Engineer: The target is a DUF4864 domain-containing protein from Cyanophyceae: MGEHFLSEPALVPNSAQSAERSLSAADLAAIQTVITQQITAFQADEAAMAFSFASPEIQARFQTADQFMDMVRSEYPSVYRPQSVNFEAVEIVQGSPVQAVTLLGPAGQWVTAFYQMERQADDTWRIAGCILIPLPGETI

The starting nanobody, numbered sequentially along its chain, is: QVQLQESGGGLVQAGGSLRLSCVASGRNFALSGMVWFRQAPGKERKFVAAILGRSTNYAESVKGRFTISRDNAKNTVHLQMNSLKPEDTAVYYCHSQFLREFREYWGKGTQVTVSS

Here is the predicted structure of the unmutated complex.
């Protein structure tokens, strides 16, 4: 059952720790939506749309949506063409939410993608980074 | 620029233990995914274990025997290898990916030899 209670947290000595535990259910849902929308854009080969979900730093690094798409096709095949997408837990890493997502890749390989999420000034979310870690039973 | 340096390899009898370390140079180590791979002679490089934040993954062949851990203050990842078997003989490589860099880095490897 979904968490409804703001249970008494363990003593949290600083605001950064409290903020990490205060991600709302709406924040979690928004994070999943952004990742799902980007994957949908990859599957439709809509480079501009896929690029729009990337953080400003990523957009500056890759210059164009087509350059970004080329990188994703070559380096992130399980994100580009996943056969299944399963959202796992979110962990705060250095103050940023990191969403773990289990993917079944196009060649039948299981990986976990770790998406670093970045809140924007308008309270929307963008993807600031992603790495792929193999799961047991699959090799890279 | 990140550089990775493995250490702790060596010769050990079956049933013994070794602890591998990989020290990363550079900043933002806490934002890294750290992975151990191994390569036996004449074989492909194979996944052993990975860690990002508190999340860990292990190859089936090493579950329960190997433990990956990290010390972010020292920019170090460890692989504690217990109950070693001759089939664990390989060069062990440290590999890193950083969430914001879109670059991967490899160490030079450390030899682990398990004798019967």
């Amino acid at each position: 059952m979904g968490e409804h209670f703001l249970s008494e947290p363990a003593l949290v000595p600083n605001s950064a720790q409290s903020a990490e535990r205060s991600l709302s259910a709406a924040d979690l849902a928004a994070i999943q939506t952004v990742i799902t929308q980007q994957i949908t854009a990859f599957q439709a080969d809509e480079a501009a749309m896929a690029f729009s979900f990337a953080s400003p730093e990523i957009q500056a690094r890759f210059q164009t949506a087509d350059q970004f798409m080329d990188m994703v096709r070559s380096e992130y095949p399980s994100v580009y063409r996943p056969q299944s997408v399963n959202f796992e837990a979110v962990e705060i890493v250095q103050g940023s939410p990191v969403q773990a997502v289990t993917l079944l890749g196009p060649a039948g390989q299981w990986v976990t993608a770790f998406y670093q999420m970045e809140r924007q000034a308008d309270d929307t979310w963008r993807i600031a980074g992603c790495i792929l870690i193999p799961l047991p039973g699959e090799t890279i | 620029q990140v550089q990775l340096q493995e250490s702790g390899g060596g010769l050990v009898q079956a049933g013994g233990s070794l602890r591998l370390s990989c020290v990363a140079s550079g900043r933002n180590f806490a934002l890294s995914g750290m992975v151990w791979f191994r390569q036996a002679p004449g074989k492909e490089r194979k996944f052993v274990a990975a860690i990002l934040g508190r999340s860990t993954n292990y190859a089936e062949s090493v579950k329960g025997r190997f433990t990956i851990s990290r010390d972010n203050a020292k920019n170090t990842v460890h692989l504690q290898m217990n109950s070693l078997k001759p089939e664990d003989t390989a060069v062990y490589y440290c590999h890193s990916q950083f969430l914001r860099e879109f670059r991967e880095y490899w160490g030079k490897g450390t030899q682990v030899t398990v004798s019967s």

Analyst: All structures and binding effects here are computed from modelled interfaces, not measured.

Engineer: What does A50R do? The binder's A50, in CDR2, rests against the target's I133.

Analyst: Computed binding falls sharply, and no reliable binding pose emerges. With no contacts to inspect, I can only infer that a long, charged arginine fits poorly where a methyl group met a hydrophobic side chain.

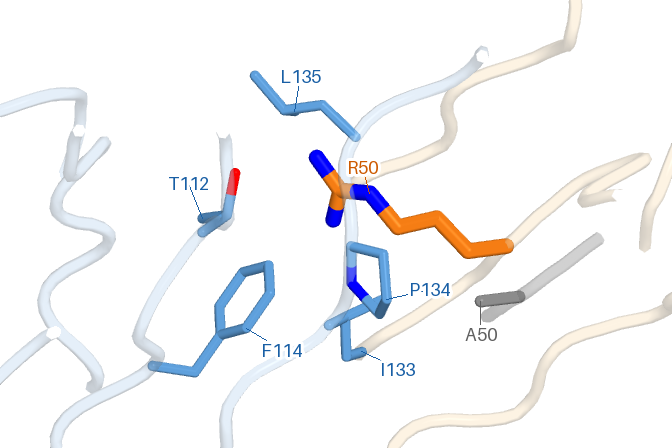
A50R near target F114, I133 and P134, with the old side chain gray, the new one orange and target residues blue. Throughout, dashed lines are the polar contacts of just the one model drawn; the text counts only contacts that most of the models share.

Engineer: And V35I/R103E? Neither V35 in CDR1 nor R103 in CDR3 touches the target consistently.

Analyst: Computed binding goes up, so this mutant becomes the parent. I35 still has no steady partner, while E103 grazes target R61. Binder F47 gains target I133, and binder L99 gains target F114. Swapping a positive charge for a negative one near R61 may help, but neither mutation is tested alone.

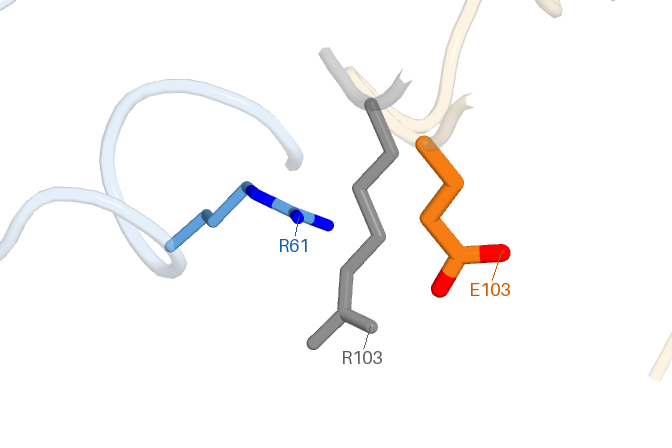
R103E beside target R61.

Engineer: What about L52F in CDR2, where the leucine lies against target F114?

Analyst: It raises computed binding and joins the parent. The pose shifts, and F52 meets target V93, V98, F114 and I131. The contacts just gained by binder F47 and L99 disappear, but binder Q97 hydrogen-bonds to the backbone of target L132. The broad ring probably covers this hydrophobic patch of strands more fully than leucine.

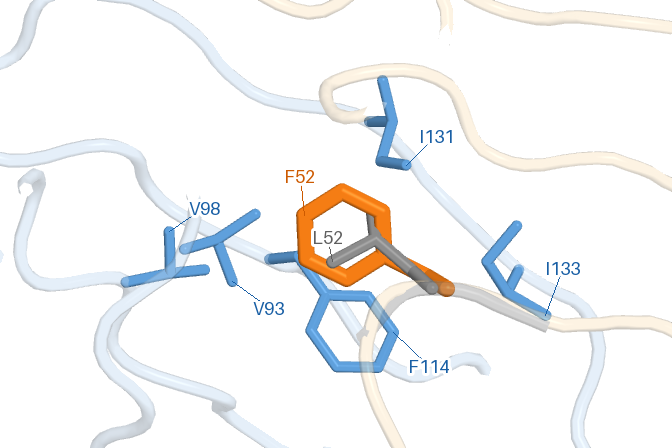
L52F among target V93, V98, F114, I131 and I133.

Engineer: Take R54H/Q97F. Binder R54 leans on target E91 and hydrogen-bonds to it through its own backbone. Q97 touches target I131 and bonds to the L132 backbone.

Analyst: Computed binding drops steeply, with no dependable pose. Phenylalanine cannot make glutamine's side-chain hydrogen bond and may crowd the strand, though the histidine could also be responsible.

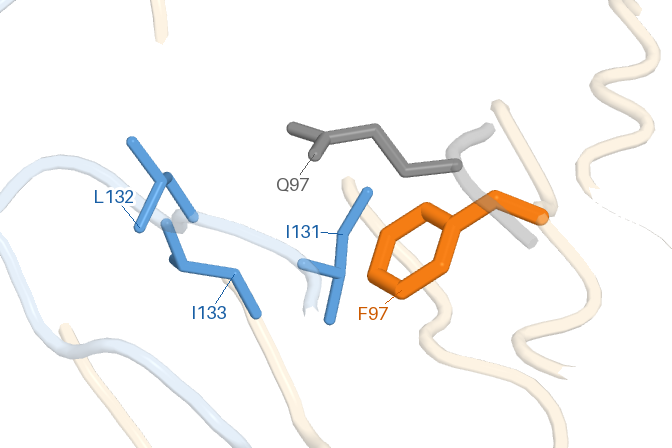
Q97F beside target I131, L132 and I133.

Engineer: Suppose that arginine against target E91 changes alone, as R54T?

Analyst: Computed binding holds level, and the parent stays. T54 keeps the packing and backbone hydrogen bond, and adds another hydrogen bond to E91. A positive charge seems dispensable here.

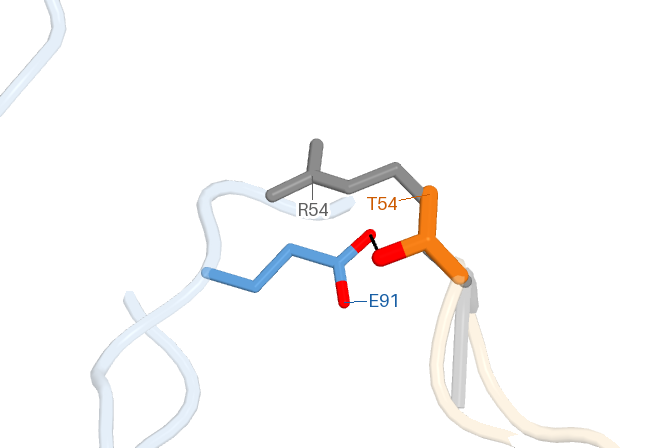
R54T beside target E91.

Engineer: How does A30V/L99T fare? Binder A30 touches target Q94, and L99 sits on target Q116, C130 and I131.

Analyst: Down goes computed binding. The pose moves, V30 only skims Q94, and T99 hydrogen-bonds to Q116 and touches target G129 and I131 but loses C130. Binder F52 also leaves target V93. The new polar bond may not repay the lost hydrophobic packing, but either mutation could be the cause.

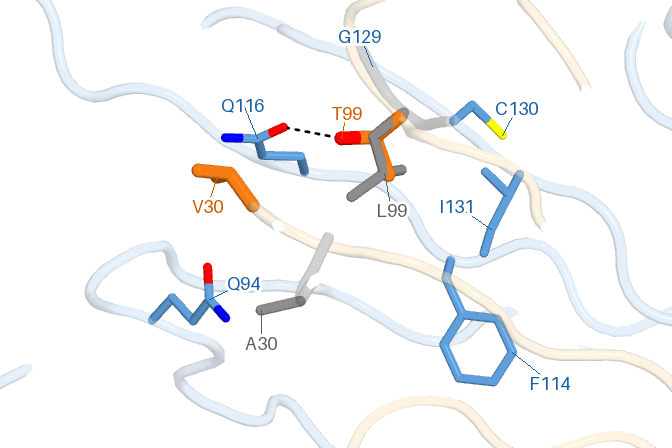
A30V/L99T with target Q94, Q116, G129, C130 and I131.

Engineer: Binder G33, in CDR1, just brushes target I131 and I133. What happens with G33S?

Analyst: There is no real change in computed binding. S33 settles against I133 and binder F102 gains target R61, while binder Q97 loses its bond to target L132. A small side chain apparently fits without a net benefit.

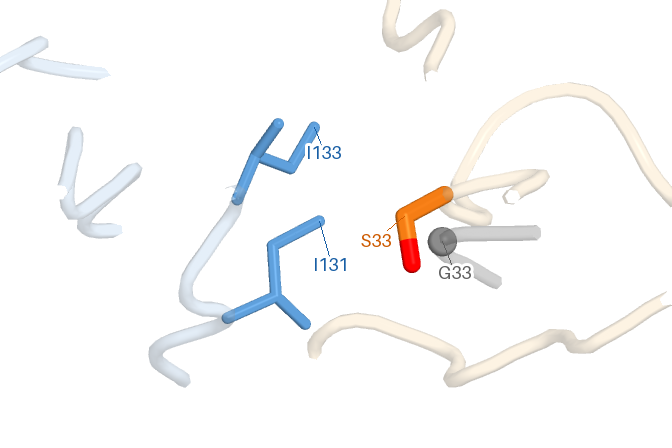
G33S beside target I131 and I133.

Engineer: And I35L/F102I? Binder I35 now lightly touches target I133 and P134, while F102 in CDR3 nestles among target I58, F62, M71 and Y76.

Analyst: Computed binding stays about where it was. L35 grazes only P134, and I102 retains F62 and M71. A smaller hydrophobic residue seems adequate at 102, although the accompanying mutation could mask a cost.

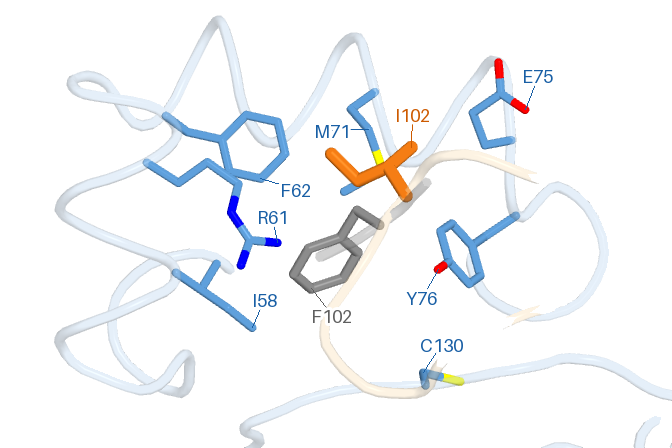
F102I among target I58, F62, M71 and Y76.

Engineer: What if that same phenylalanine, in its largely hydrophobic pocket, is changed by F102D?

Analyst: That lowers computed binding. D102 forms a salt bridge with target R61 but gives up the pocket, and binder Q97 loses its bond to target L132. Another salt bridge appears, between binder K63 and target E138. These charge pairs apparently cannot make up for burying a nonpolar side chain.

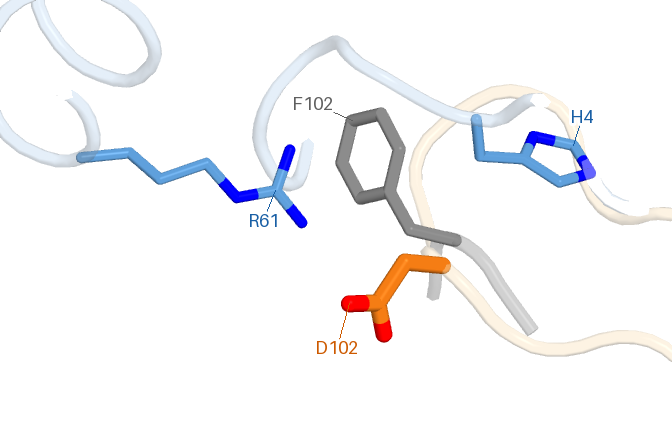
F102D near target H4 and R61, with the old binder laid onto the new pose.

Engineer: Back at the arginine that packs and backbone-bonds with target E91, what does R54K do?

Analyst: Computed binding is essentially unchanged. Lysine preserves both interactions, so arginine's particular head group appears unnecessary.

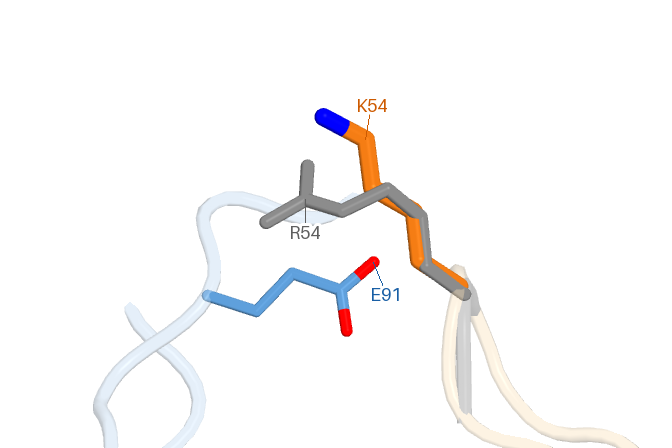
R54K beside target E91.

Engineer: Consider A30G/F98N. Binder A30 rests on target Q94, and F98 in CDR3 scarcely reaches target I131.

Analyst: The mutant matches the parent in computed binding. G30 skims target V93 and Q94, N98 remains marginal at I131, and binder F102 gains target R61. Neither the methyl nor the ring looks essential.

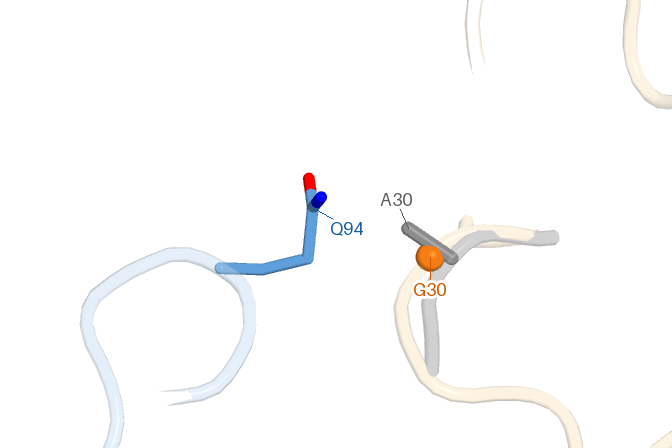
A30G beside target Q94.

Engineer: What about G33V, at the glycine that brushes target I131 and I133?

Analyst: Computed binding goes down a long way. V33 does press on both isoleucines, but binder F52 loses I131, binder F47 loses target P136, and binder N57 loses its hydrogen bond to the backbone of target P134. Since serine is tolerated, valine's branched bulk probably wedges its neighbours away from the target.

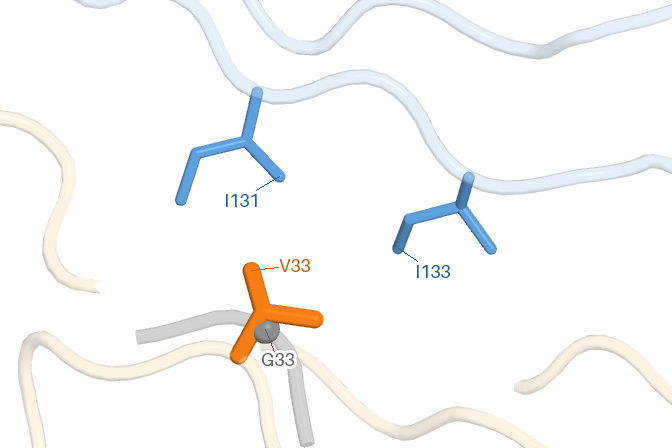
G33V beside target I131 and I133.

Engineer: And F52I, replacing the ring that spans target V93, V98, F114 and I131?

Analyst: The result is a large fall in computed binding. I52 keeps F114 and I131 and reaches target I133, but leaves V93 and V98. Binder L31 loses target Q94, and binder N57 loses its bond to target P134. With leucine also behind phenylalanine, this patch seems to reward a ring's reach and shape beyond hydrophobicity alone.

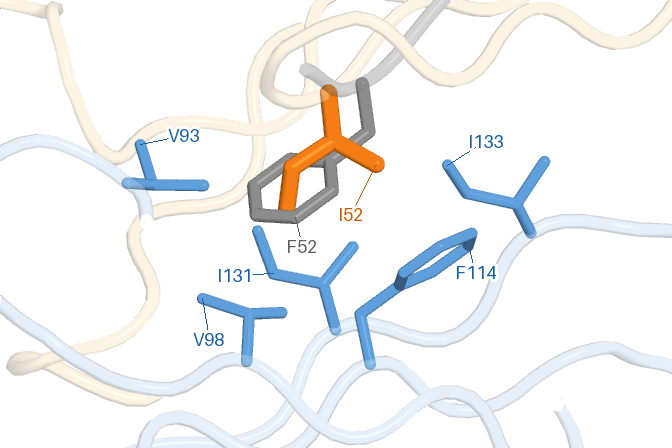
F52I among target V93, V98, F114, I131 and I133.

Engineer: How about R54G, removing the side chain that lies on target E91?

Analyst: Computed binding declines. The backbone hydrogen bond survives, but the packing is gone. Threonine and lysine both keep that packing, so some side chain seems useful here, and glycine may also loosen the loop.

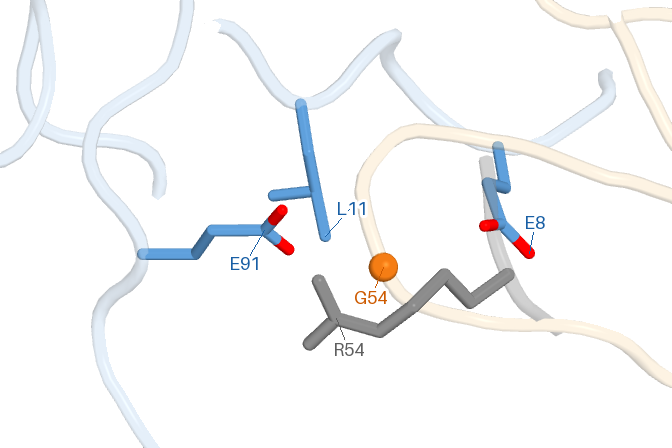
R54G with target E8, L11 and E91.

Engineer: What does F98I do, given that the ring hardly touches target I131?

Analyst: Computed binding rises, and the mutation is carried into the parent. I98 is still only in faint contact with I131. Binder F102 gains target R61, but that also happens in mutants that do not improve, so the contacts leave this gain unexplained.

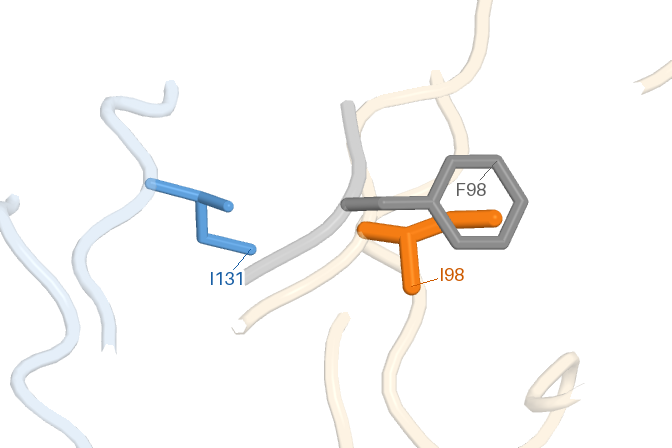
F98I beside target I131.

Engineer: And L31V in CDR1, where the leucine leans on target Q94?

Analyst: With valine, computed binding goes down. V31 still touches Q94, the pose shifts, and binder L99 gains a backbone hydrogen bond with target C130. The shorter side chain may seat the loop differently, but no lost contact accounts for the result.

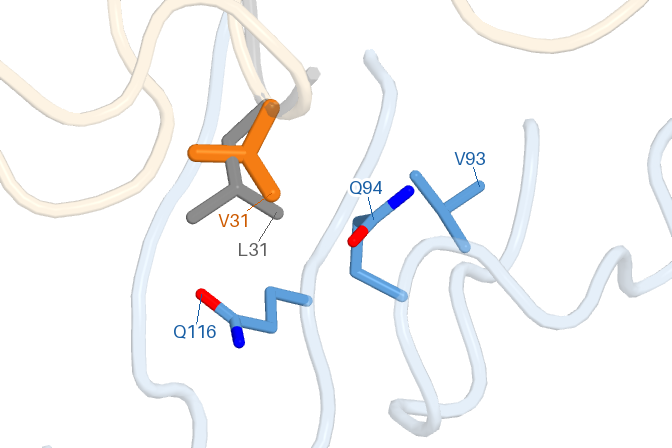
L31V with target V93, Q94 and Q116.

Engineer: What about F52Y/L99F? Binder F52 covers target V93, V98, F114 and I131, while L99 lies on target Q116, G129, C130 and I131.

Analyst: Computed binding plunges. Y52 keeps the same partners and F99 adds V98 and F114, while binder R100 loses Q116 and binder F102 trades target R61 for G129. The rings may compete for one patch, or the tyrosine hydroxyl may be poorly accommodated. This mutant cannot separate those possibilities.

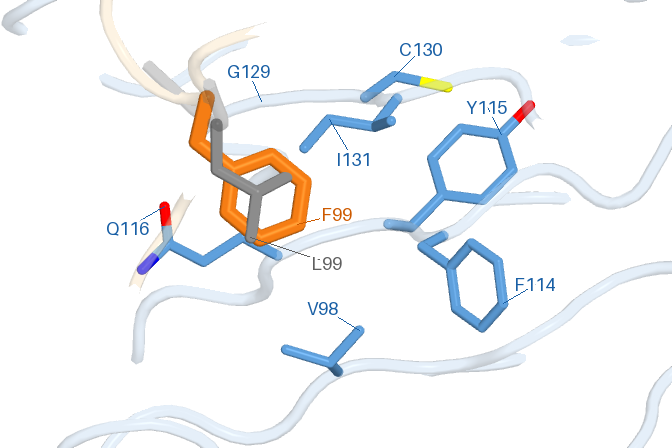
L99F with target V98, F114, Q116, G129, C130 and I131.

Engineer: Which design comes out best overall?

Analyst: The one carrying V35I/L52F/F98I/R103E, with computed binding far above the start and a confidently modelled interface: QVQLQESGGGLVQAGGSLRLSCVASGRNFALSGMIWFRQAPGKERKFVAAIFGRSTNYAESVKGRFTISRDNAKNTVHLQMNSLKPEDTAVYYCHSQILREFEEYWGKGTQVTVSS

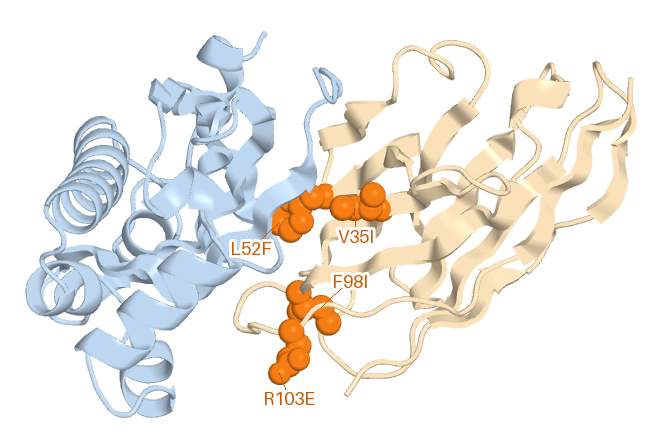
The final complex, with the target pale blue, the binder pale orange and side chains that differ from the start shown as orange spheres.

Engineer: So what does this target want from a binder?

Analyst: The predictions favor hydrophobic cover of its strands: phenylalanine at binder 52 over target V93, V98, F114 and I131, with leucine at binder 99 along target Q116 and G129 to I131. Binder 102 suits a nonpolar side chain against target F62 and M71. Binder 33 and 50 are best kept small beside target I133, and leucine beats valine at binder 31, by target Q94. Binder 54 needs a side chain against target E91, though not a charged one.

Around these, the best model has binder Q97 and N57 hydrogen-bonding to the target backbone at L132 and P134, and binder R100 forming salt bridges with target E57 and E118. Isoleucine at binder 98 and the I35/E103 pair are favored despite little direct contact.

The predictions argue against arginine at binder 50, aspartate at 102, branched side chains at 33 or 52, glycine at 54, and the Y52/F99 pairing. An extra contact is not expected to help when it displaces the packing around it.